# Nanobody variants against endoribonuclease YbeY

Target, bacterial endoribonuclease YbeY: MALSFRNQQKIIPIDTRTLRKTQQRLLAALDCRNCELSVRIVDDAHIRRLNAQYRGIDRPTDVLAFPMREGAFAHLHPQLLGDIVISAETAQRQAHARRHSLTAELTHLLIHGTLHLLGYDHEISPVDARLMRAKERDLWRLVAPMVMVSAERQSPAPQRQPSTPGRQSEP

Starting nanobody, numbered sequentially: QLQLVESGGGLVQAGGSMRLSCAASGSIFGLMYGWHRQAPGKQRELVAAIQLGLTYYDDSVKGRFTISRDNTKNTVYLQMNSLKVEDTAVYYCARLRAGSLLIVDYWGQGTQVTVSS

The two are predicted to dock like this:
């Protein structure tokens, strides 16, 4: 219920409605529909400042996750997951390099950030990294149909015939 | 300190079913819990784990065992169906480090499950 999803940048057009619905679907699948989560879509300058402040790395990154479940007071607010901050500019560059839509890339970053808020970390051990990747794939399969439909709307190729479905499926 | 108390173990014939319960002394919401087992002469092994809506199962029990929880009762369950003699073990409830199959922060005392032929 307490999902806060805000686009705080105007450089890259994003489909905020699809992304908010996607994050709501992820929380429902996690049996966490009532969890409190903040998502902010920002620019490179903004996330660079956060990365420098919190990780000591003075450059942009694609996603930062700030879990509330790690502090001394985590037991007081068990439904408060924390914050996810995503750079739209970095996500766009990664989407181009990976040859999929911006909405798809932002969705992958939402999934990745959400799992980090839950304590998953791909840098602890090979076993834990495989677990995190497996859960990322599971969550992607759940939301991919709605993300793929939105990706078609964000590809403004001049196609005028209202044909049958089946754009493409690039896993 | 968190306390985990297992119950529901006992003797069962092969092919039968049994449900284990693990009562936690505090809230289990959002935390990662699992069931491990230790057969005679063997190392303790993870059988199943759950965190929110995400589950893990060892290949040897996949399709036969189901892990679940009831957040209002702070209880984690392991439903074991189609039991085999090789499922005989002491079963331990565990609170795992979130996102890790390897790190256990708290152990229960264990409950014996014996599957007879």
């Amino acid at each position: 219920m307490a999902l806060s999803f805000r686009n705080q940048q105007k450089i890259i057009p994003i489909d905020t409605r699809t992304l908010r619905k996607t994050q709501q679907r992820l929380l429902a699948a996690l049996d966490c529909r009532n969890c409190e989560l903040s998502v902010r879509i920002v620019d490179d300058a903004h996330i660079r400042r956060l990365n420098a402040q919190y990780r000591g790395i003075d450059r942009p990154t694609d996603v930062l996750a700030f879990p509330m479940r790690e502090g001394a007071f985590a037991h007081l607010h068990p439904q408060l997951l924390g914050d996810i901050v995503i750079s739209a500019e970095t996500a766009q560059r990664q989407a181009h390099a990976r040859r999929h839509s911006l909405t798809a890339e932002l969705t992958h970053l939402l999934i990745h950030g959400t799992l980090h808020l839950l304590g998953y970390d791909h840098e602890i051990s090979p076993v834990d990294a495989r677990l995190m990747r497996a859960k990322e794939r599971d969550l992607w399969r759940l939301v991919a149909p709605m993300v793929m439909v939105s990706a078609e709307r964000q590809s403004p190729a001049p196609q005028r015939q209202p044909s049958t479905p089946g754009r493409q499926s690039e896993p | 300190q968190l306390q985990l108390v297992e119950s529901g173990g006992g003797l069962v014939q092969a092919g039968g079913s049994m449900r284990l319960s693990c009562a936690a002394s505090g809230s289990i919401f959002g935390l990662m819990y699992g069931w491990h087992r230790q057969a005679p002469g063997k190392q303790r092994e993870l059988v199943a784990a759950i965190q929110l809506g995400l589950t893990y199962y060892d290949d040897s029990v996949k399709g036969r065992f189901t892990i679940s929880r009831d957040n209002t009762k702070n209880t984690v369950y392991l439903q074991m169906n189609s039991l085999k003699v090789e499922d005989t073990a002491v079963y331990y409830c565990a609170r795992l480090r979130a996102g890790s199959l390897l790190i256990v922060d708290y152990w229960g005392q264990g409950t014996q499950v014996t599957v007879s032929s």

All structures and binding outcomes below are computed predictions, not measurements.

## 1. Ser100Thr

Binder Ser100, in CDR3, hydrogen-bonds to Asp128 on a target helix. The predicted verdict on Ser100Thr is detrimental, and the starting design remains the parent sequence. The candidate cannot be placed reliably. Threonine keeps the hydroxyl, so its branching near the backbone may be the difficulty.

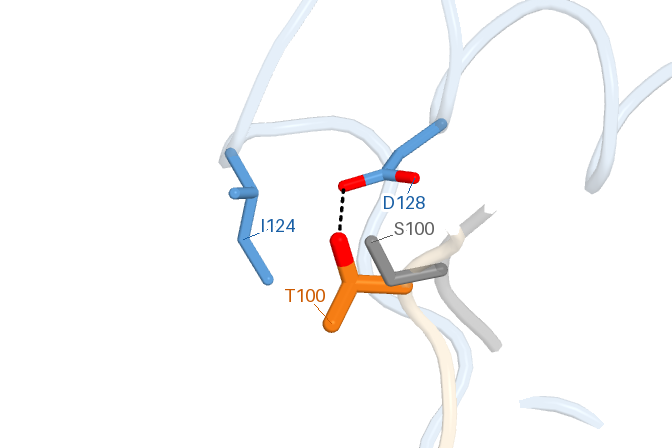
Ser100Thr beside target Ile124 and Asp128, with the old side chain gray, the new one orange and target residues blue. In every panel, a dashed line is a polar contact in that particular model; the description keeps to bonds found in a majority of the models.

## 2. Phe29Gln and Gly99Asn

Binder Phe29, in CDR1, rests against target Cys35, Pro78 and Gln79, while Gly99, in CDR3, grazes target Gly119, Tyr120, Asp128 and Leu131. The computed binding outlook for Phe29Gln with Gly99Asn is strongly negative, and both are dropped. The new contacts are uncertain. Lost aromatic packing, crowding at position 99 or both could be responsible.

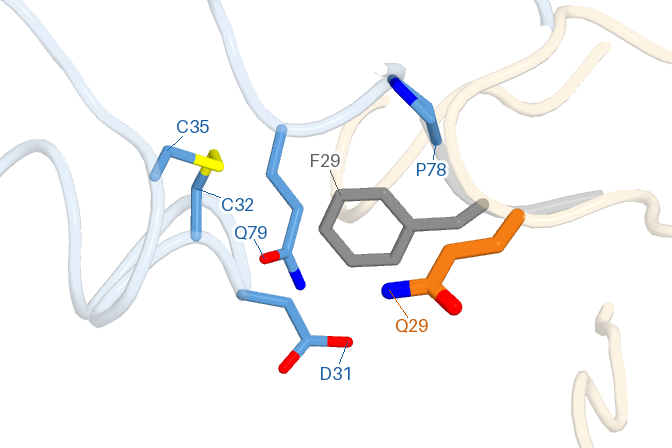
Phe29Gln with target Cys32, Cys35, Pro78 and Gln79.

## 3. Gln51Tyr and Gly99Gln

Binder Gln51, in CDR2, hydrogen-bonds to the backbone of target Leu118, and binder Gly99 skims the adjoining loop. With Gln51Tyr and Gly99Gln, the nanobody is predicted to bind far less tightly, so the parent sequence stands. No dependable pose emerges. Either larger side chain might obstruct a close approach.

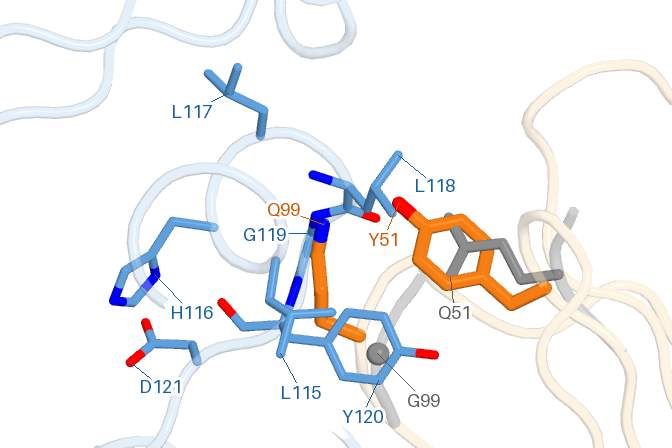
Gln51Tyr and Gly99Gln, laid onto the parent's pose, near target Leu118, Gly119 and Tyr120.

## 4. Gly99Arg

Gly99Arg alone replaces the binder glycine that brushes target Gly119 and Tyr120. The modelled effect is severely detrimental, and the candidate is set aside. Although its placement is unresolved, the result suggests that this position needs glycine's small size or backbone flexibility.

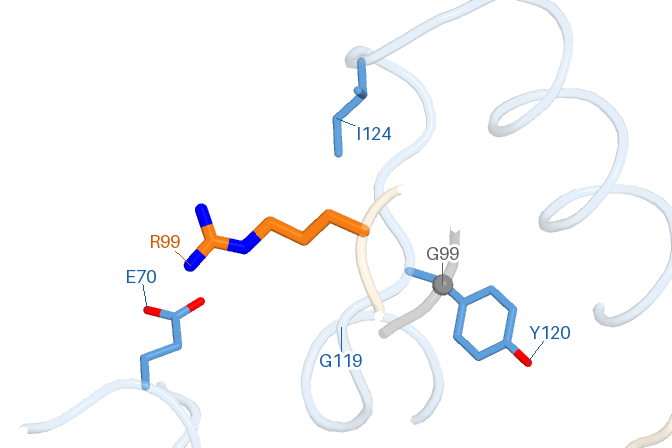
Gly99Arg, laid onto the parent's pose, near target Glu70, Gly119, Tyr120 and Ile124.

## 5. Ser100Asn and Leu101Trp

In CDR3, Ser100 and the backbone of Leu101 hydrogen-bond to target Asp128, and Leu101 lies against target Val127 and Leu131. The predicted outlook for Ser100Asn with Leu101Trp is strongly negative, and neither is kept. The bound geometry is uncertain. Tryptophan may be too bulky for this helical surface, but asparagine could also contribute.

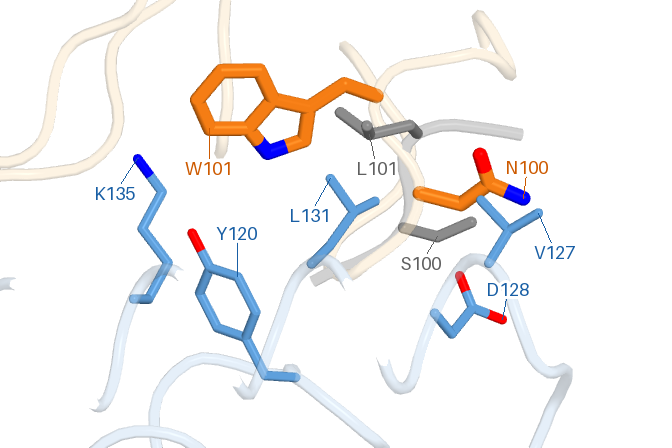
Ser100Asn and Leu101Trp with target Val127, Asp128 and Leu131.

## 6. Gln51Leu

Gln51Leu removes the binder amide that bonds to the backbone of target Leu118. The candidate is expected to bind far less tightly and is discarded. It has no reliable pose, but leucine's side chain cannot form hydrogen bonds, a plausible cause of the loss.

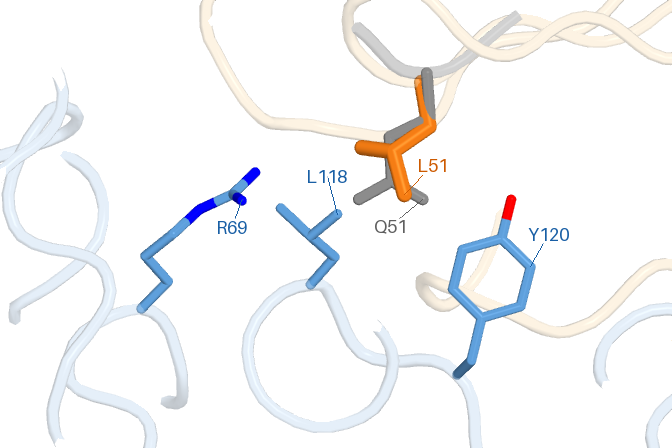
Gln51Leu with target Arg69, Leu118 and Tyr120.

## 7. Leu52Val and Gly99Val

Binder Leu52, in CDR2, nestles against target Cys32 and Leu118, while Gly99 lightly contacts target Gly119 and Tyr120. The computed verdict on Leu52Val with Gly99Val is severely detrimental, leaving the parent sequence unchanged. New contacts cannot be assigned. Valine may be too short at position 52, too large at 99, or both.

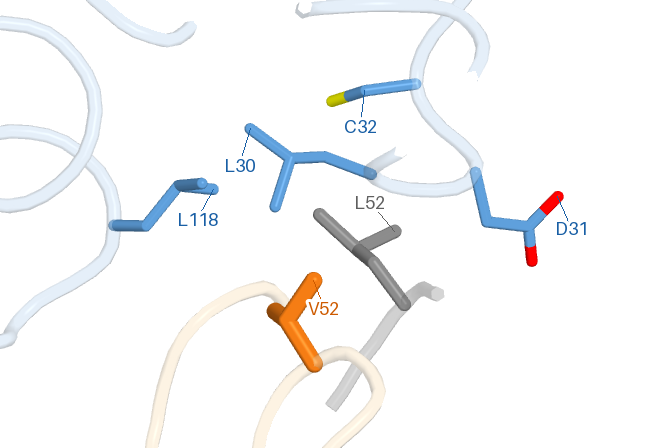
Leu52Val with target Leu30, Asp31, Cys32 and Leu118.

## 8. Ala98Leu

Binder Ala98, in CDR3, only just reaches target Leu118 and Gly119. The modelled binding outlook for Ala98Leu is negative, so alanine stays. The pose is uncertain, but there may be too little room for leucine.

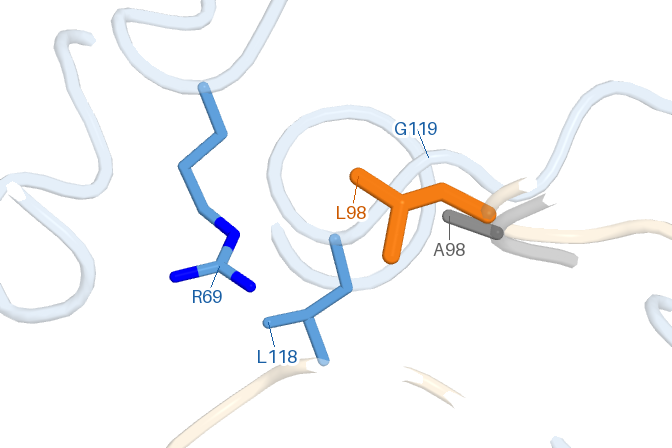
Ala98Leu with target Arg69, Leu118 and Gly119.

## 9. Gln51Phe

Gln51Phe puts an aromatic ring in place of the binder amide bonded to target Leu118. Predicted binding is far weaker, and the parent sequence is retained. Again, no pose is trustworthy. Tyrosine, leucine and phenylalanine all lack glutamine's flexible, amide-tipped side chain, which the target backbone may require.

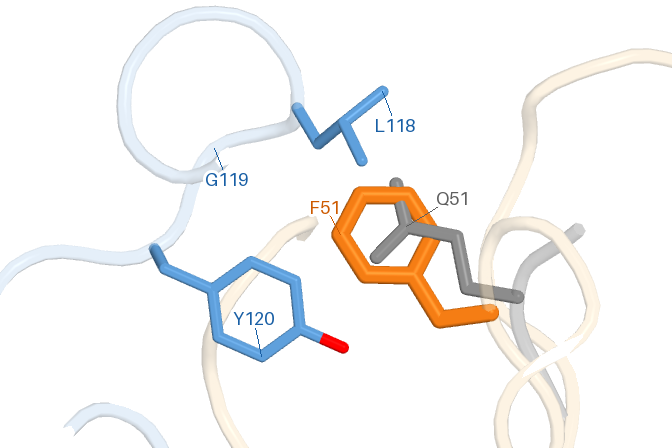
Gln51Phe, laid onto the parent's pose, near target Leu118, Gly119 and Tyr120.

## 10. Gly30Arg

Binder Gly30, in CDR1, hydrogen-bonds through its backbone to target Arg69. The predicted verdict on Gly30Arg is beneficial, and this candidate becomes the parent sequence. Arg30 bonds instead to the backbone of target Pro78, and binder Gln51 gains a hydrogen bond to target Tyr120. Arginine's long reach and hydrogen-bond donors suit a loop carbonyl and may help seat the nanobody.

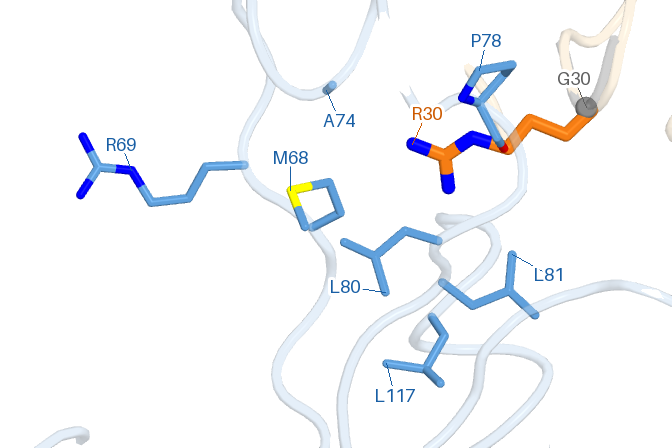
Gly30Arg with target Met68, Arg69, Pro78 and Leu80.

## 11. Gly53Ala

Binder Gly53, in CDR2, shares a backbone-to-backbone hydrogen bond with target Leu30. With Gly53Ala, the nanobody is predicted to bind more tightly, and the substitution is carried forward. Ala53 keeps the bond and also rests against Leu30, so its methyl group probably adds hydrophobic contact without disturbing the backbone pairing.

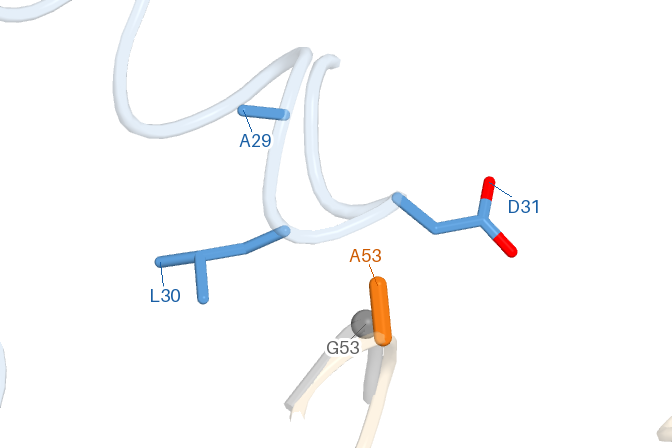
Gly53Ala with target Ala29, Leu30 and Asp31.

## 12. Ser100Thr with Arg30 and Ala53 in place

Binder Ser100 still hydrogen-bonds to target Asp128. The computed outlook for Ser100Thr in this background is negative, and it is not adopted. Thr100 preserves that bond, but neighbouring Leu101 loses its contact with target Val127 and its backbone bond to Asp128. The branched side chain may shift CDR3 against the helix.

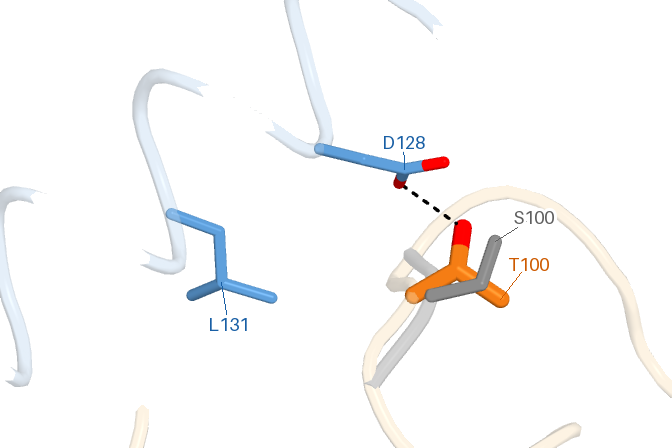
Ser100Thr with target Asp128 and Leu131.

## 13. Ala98Ser and Ser100Gln

Binder Ala98 now grazes target Leu118, Gly119 and Tyr120, while Ser100 bonds to target Asp128. With Ala98Ser and Ser100Gln, modelled binding is tighter, and both join the parent sequence. Ser98 keeps those light contacts and also brushes target Glu70. Gln100 gives up the hydrogen bond and lies along target Ile124 and Asp128. Its longer side chain may cover more surface, although neither substitution can be credited alone.

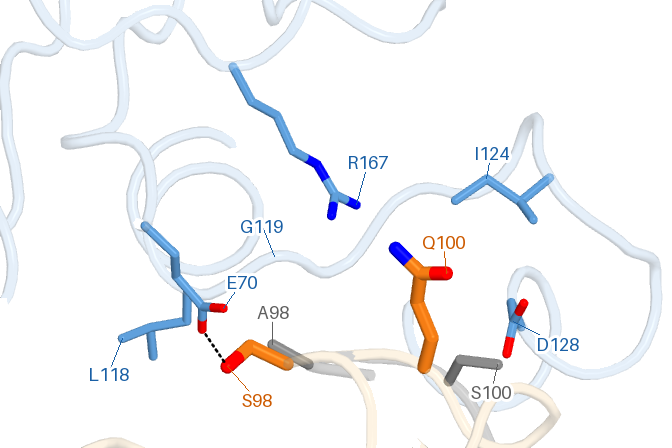
Ala98Ser and Ser100Gln with target Glu70, Leu118, Gly119, Ile124 and Asp128.

## 14. Ala53Gly and Gln100Ser

Binder Ala53 touches and hydrogen-bonds to target Leu30, and Gln100 meets target Ile124 and Asp128. The predicted effect of Ala53Gly with Gln100Ser is detrimental, so the parent sequence stands. Gly53 keeps only the backbone bond, and Ser100 regains its bond to Asp128. Binder Leu52 and Tyr56 lose their packing against target Leu30 and Leu131, respectively. Reduced packing is a likely cause, and losing alanine could explain the decline without any contribution from position 100.

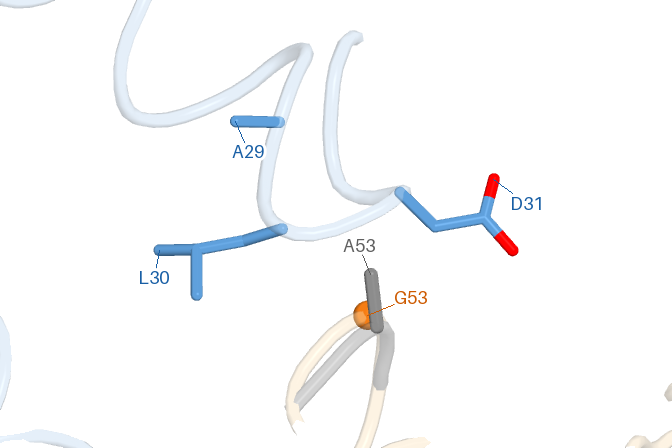
Ala53Gly with target Ala29, Leu30 and Asp31.

## 15. Phe29Gln and Ala53Ile

Binder Phe29 sits against target Cys32, Cys35, Pro78 and Gln79, and Ala53 against target Leu30. The computed outlook for Phe29Gln with Ala53Ile is strongly negative, and both are rejected. The nanobody adopts a different pose: Gln29 skims target Gln53 and Tyr54, while Ile53 contacts target Ser38 and Arg40 and bonds through its backbone to target Asp83. Losing the ring, crowding Leu30 or both may disfavour the original site.

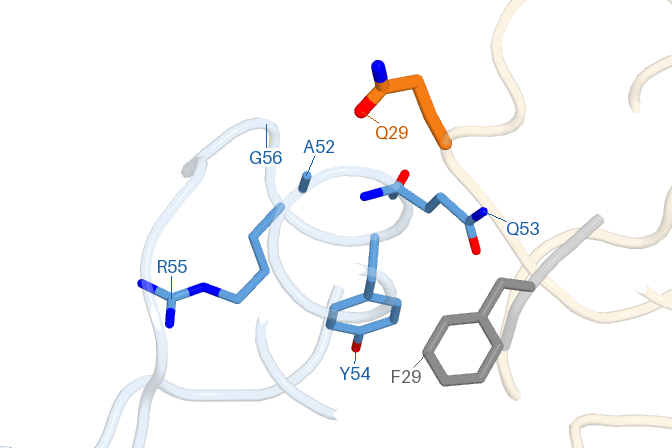
Phe29Gln, with the parent laid onto the candidate's pose, near target Gln53, Tyr54 and Arg55.

## Final design and interface preferences

Candidate 13 is the best overall. It carries Gly30Arg, Gly53Ala, Ala98Ser and Ser100Gln, has a confidently modelled interface and is predicted to bind far better than the starting nanobody.

Final sequence: QLQLVESGGGLVQAGGSMRLSCAASGSIFRLMYGWHRQAPGKQRELVAAIQLALTYYDDSVKGRFTISRDNTKNTVYLQMNSLKVEDTAVYYCARLRSGQLLIVDYWGQGTQVTVSS

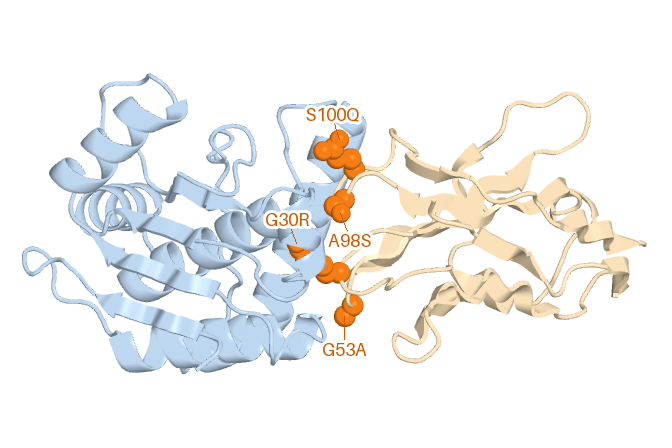
The final complex, with the target pale blue, the binder pale orange and side chains that differ from the start as orange spheres.

The predictions favour hydrophobic contacts from all three binder CDRs. Phe29 covers the target loops around Cys35 and Pro78, Leu52 and Leu54 meet target Leu30, and Leu101 and Leu102 meet target Val127. Hydrogen-bond donors at binder Arg30 and Gln51 reach the target backbone. Framework Arg69 forms a salt bridge with target Asp31, although its contribution is untested.

Small binder residues are favoured at close approaches: alanine at 53, glycine at 99, and alanine or serine at 98. Glutamine at 100 fares well together with Ser98. The predictions argue against hydrophobic replacements for Gln51, leucine at 98, arginine at 99 and threonine at 100. Gln29, Val52, Ile53, Asn100, Trp101 and the other replacements for Gly99 also warrant caution, though each appears only in a double substitution.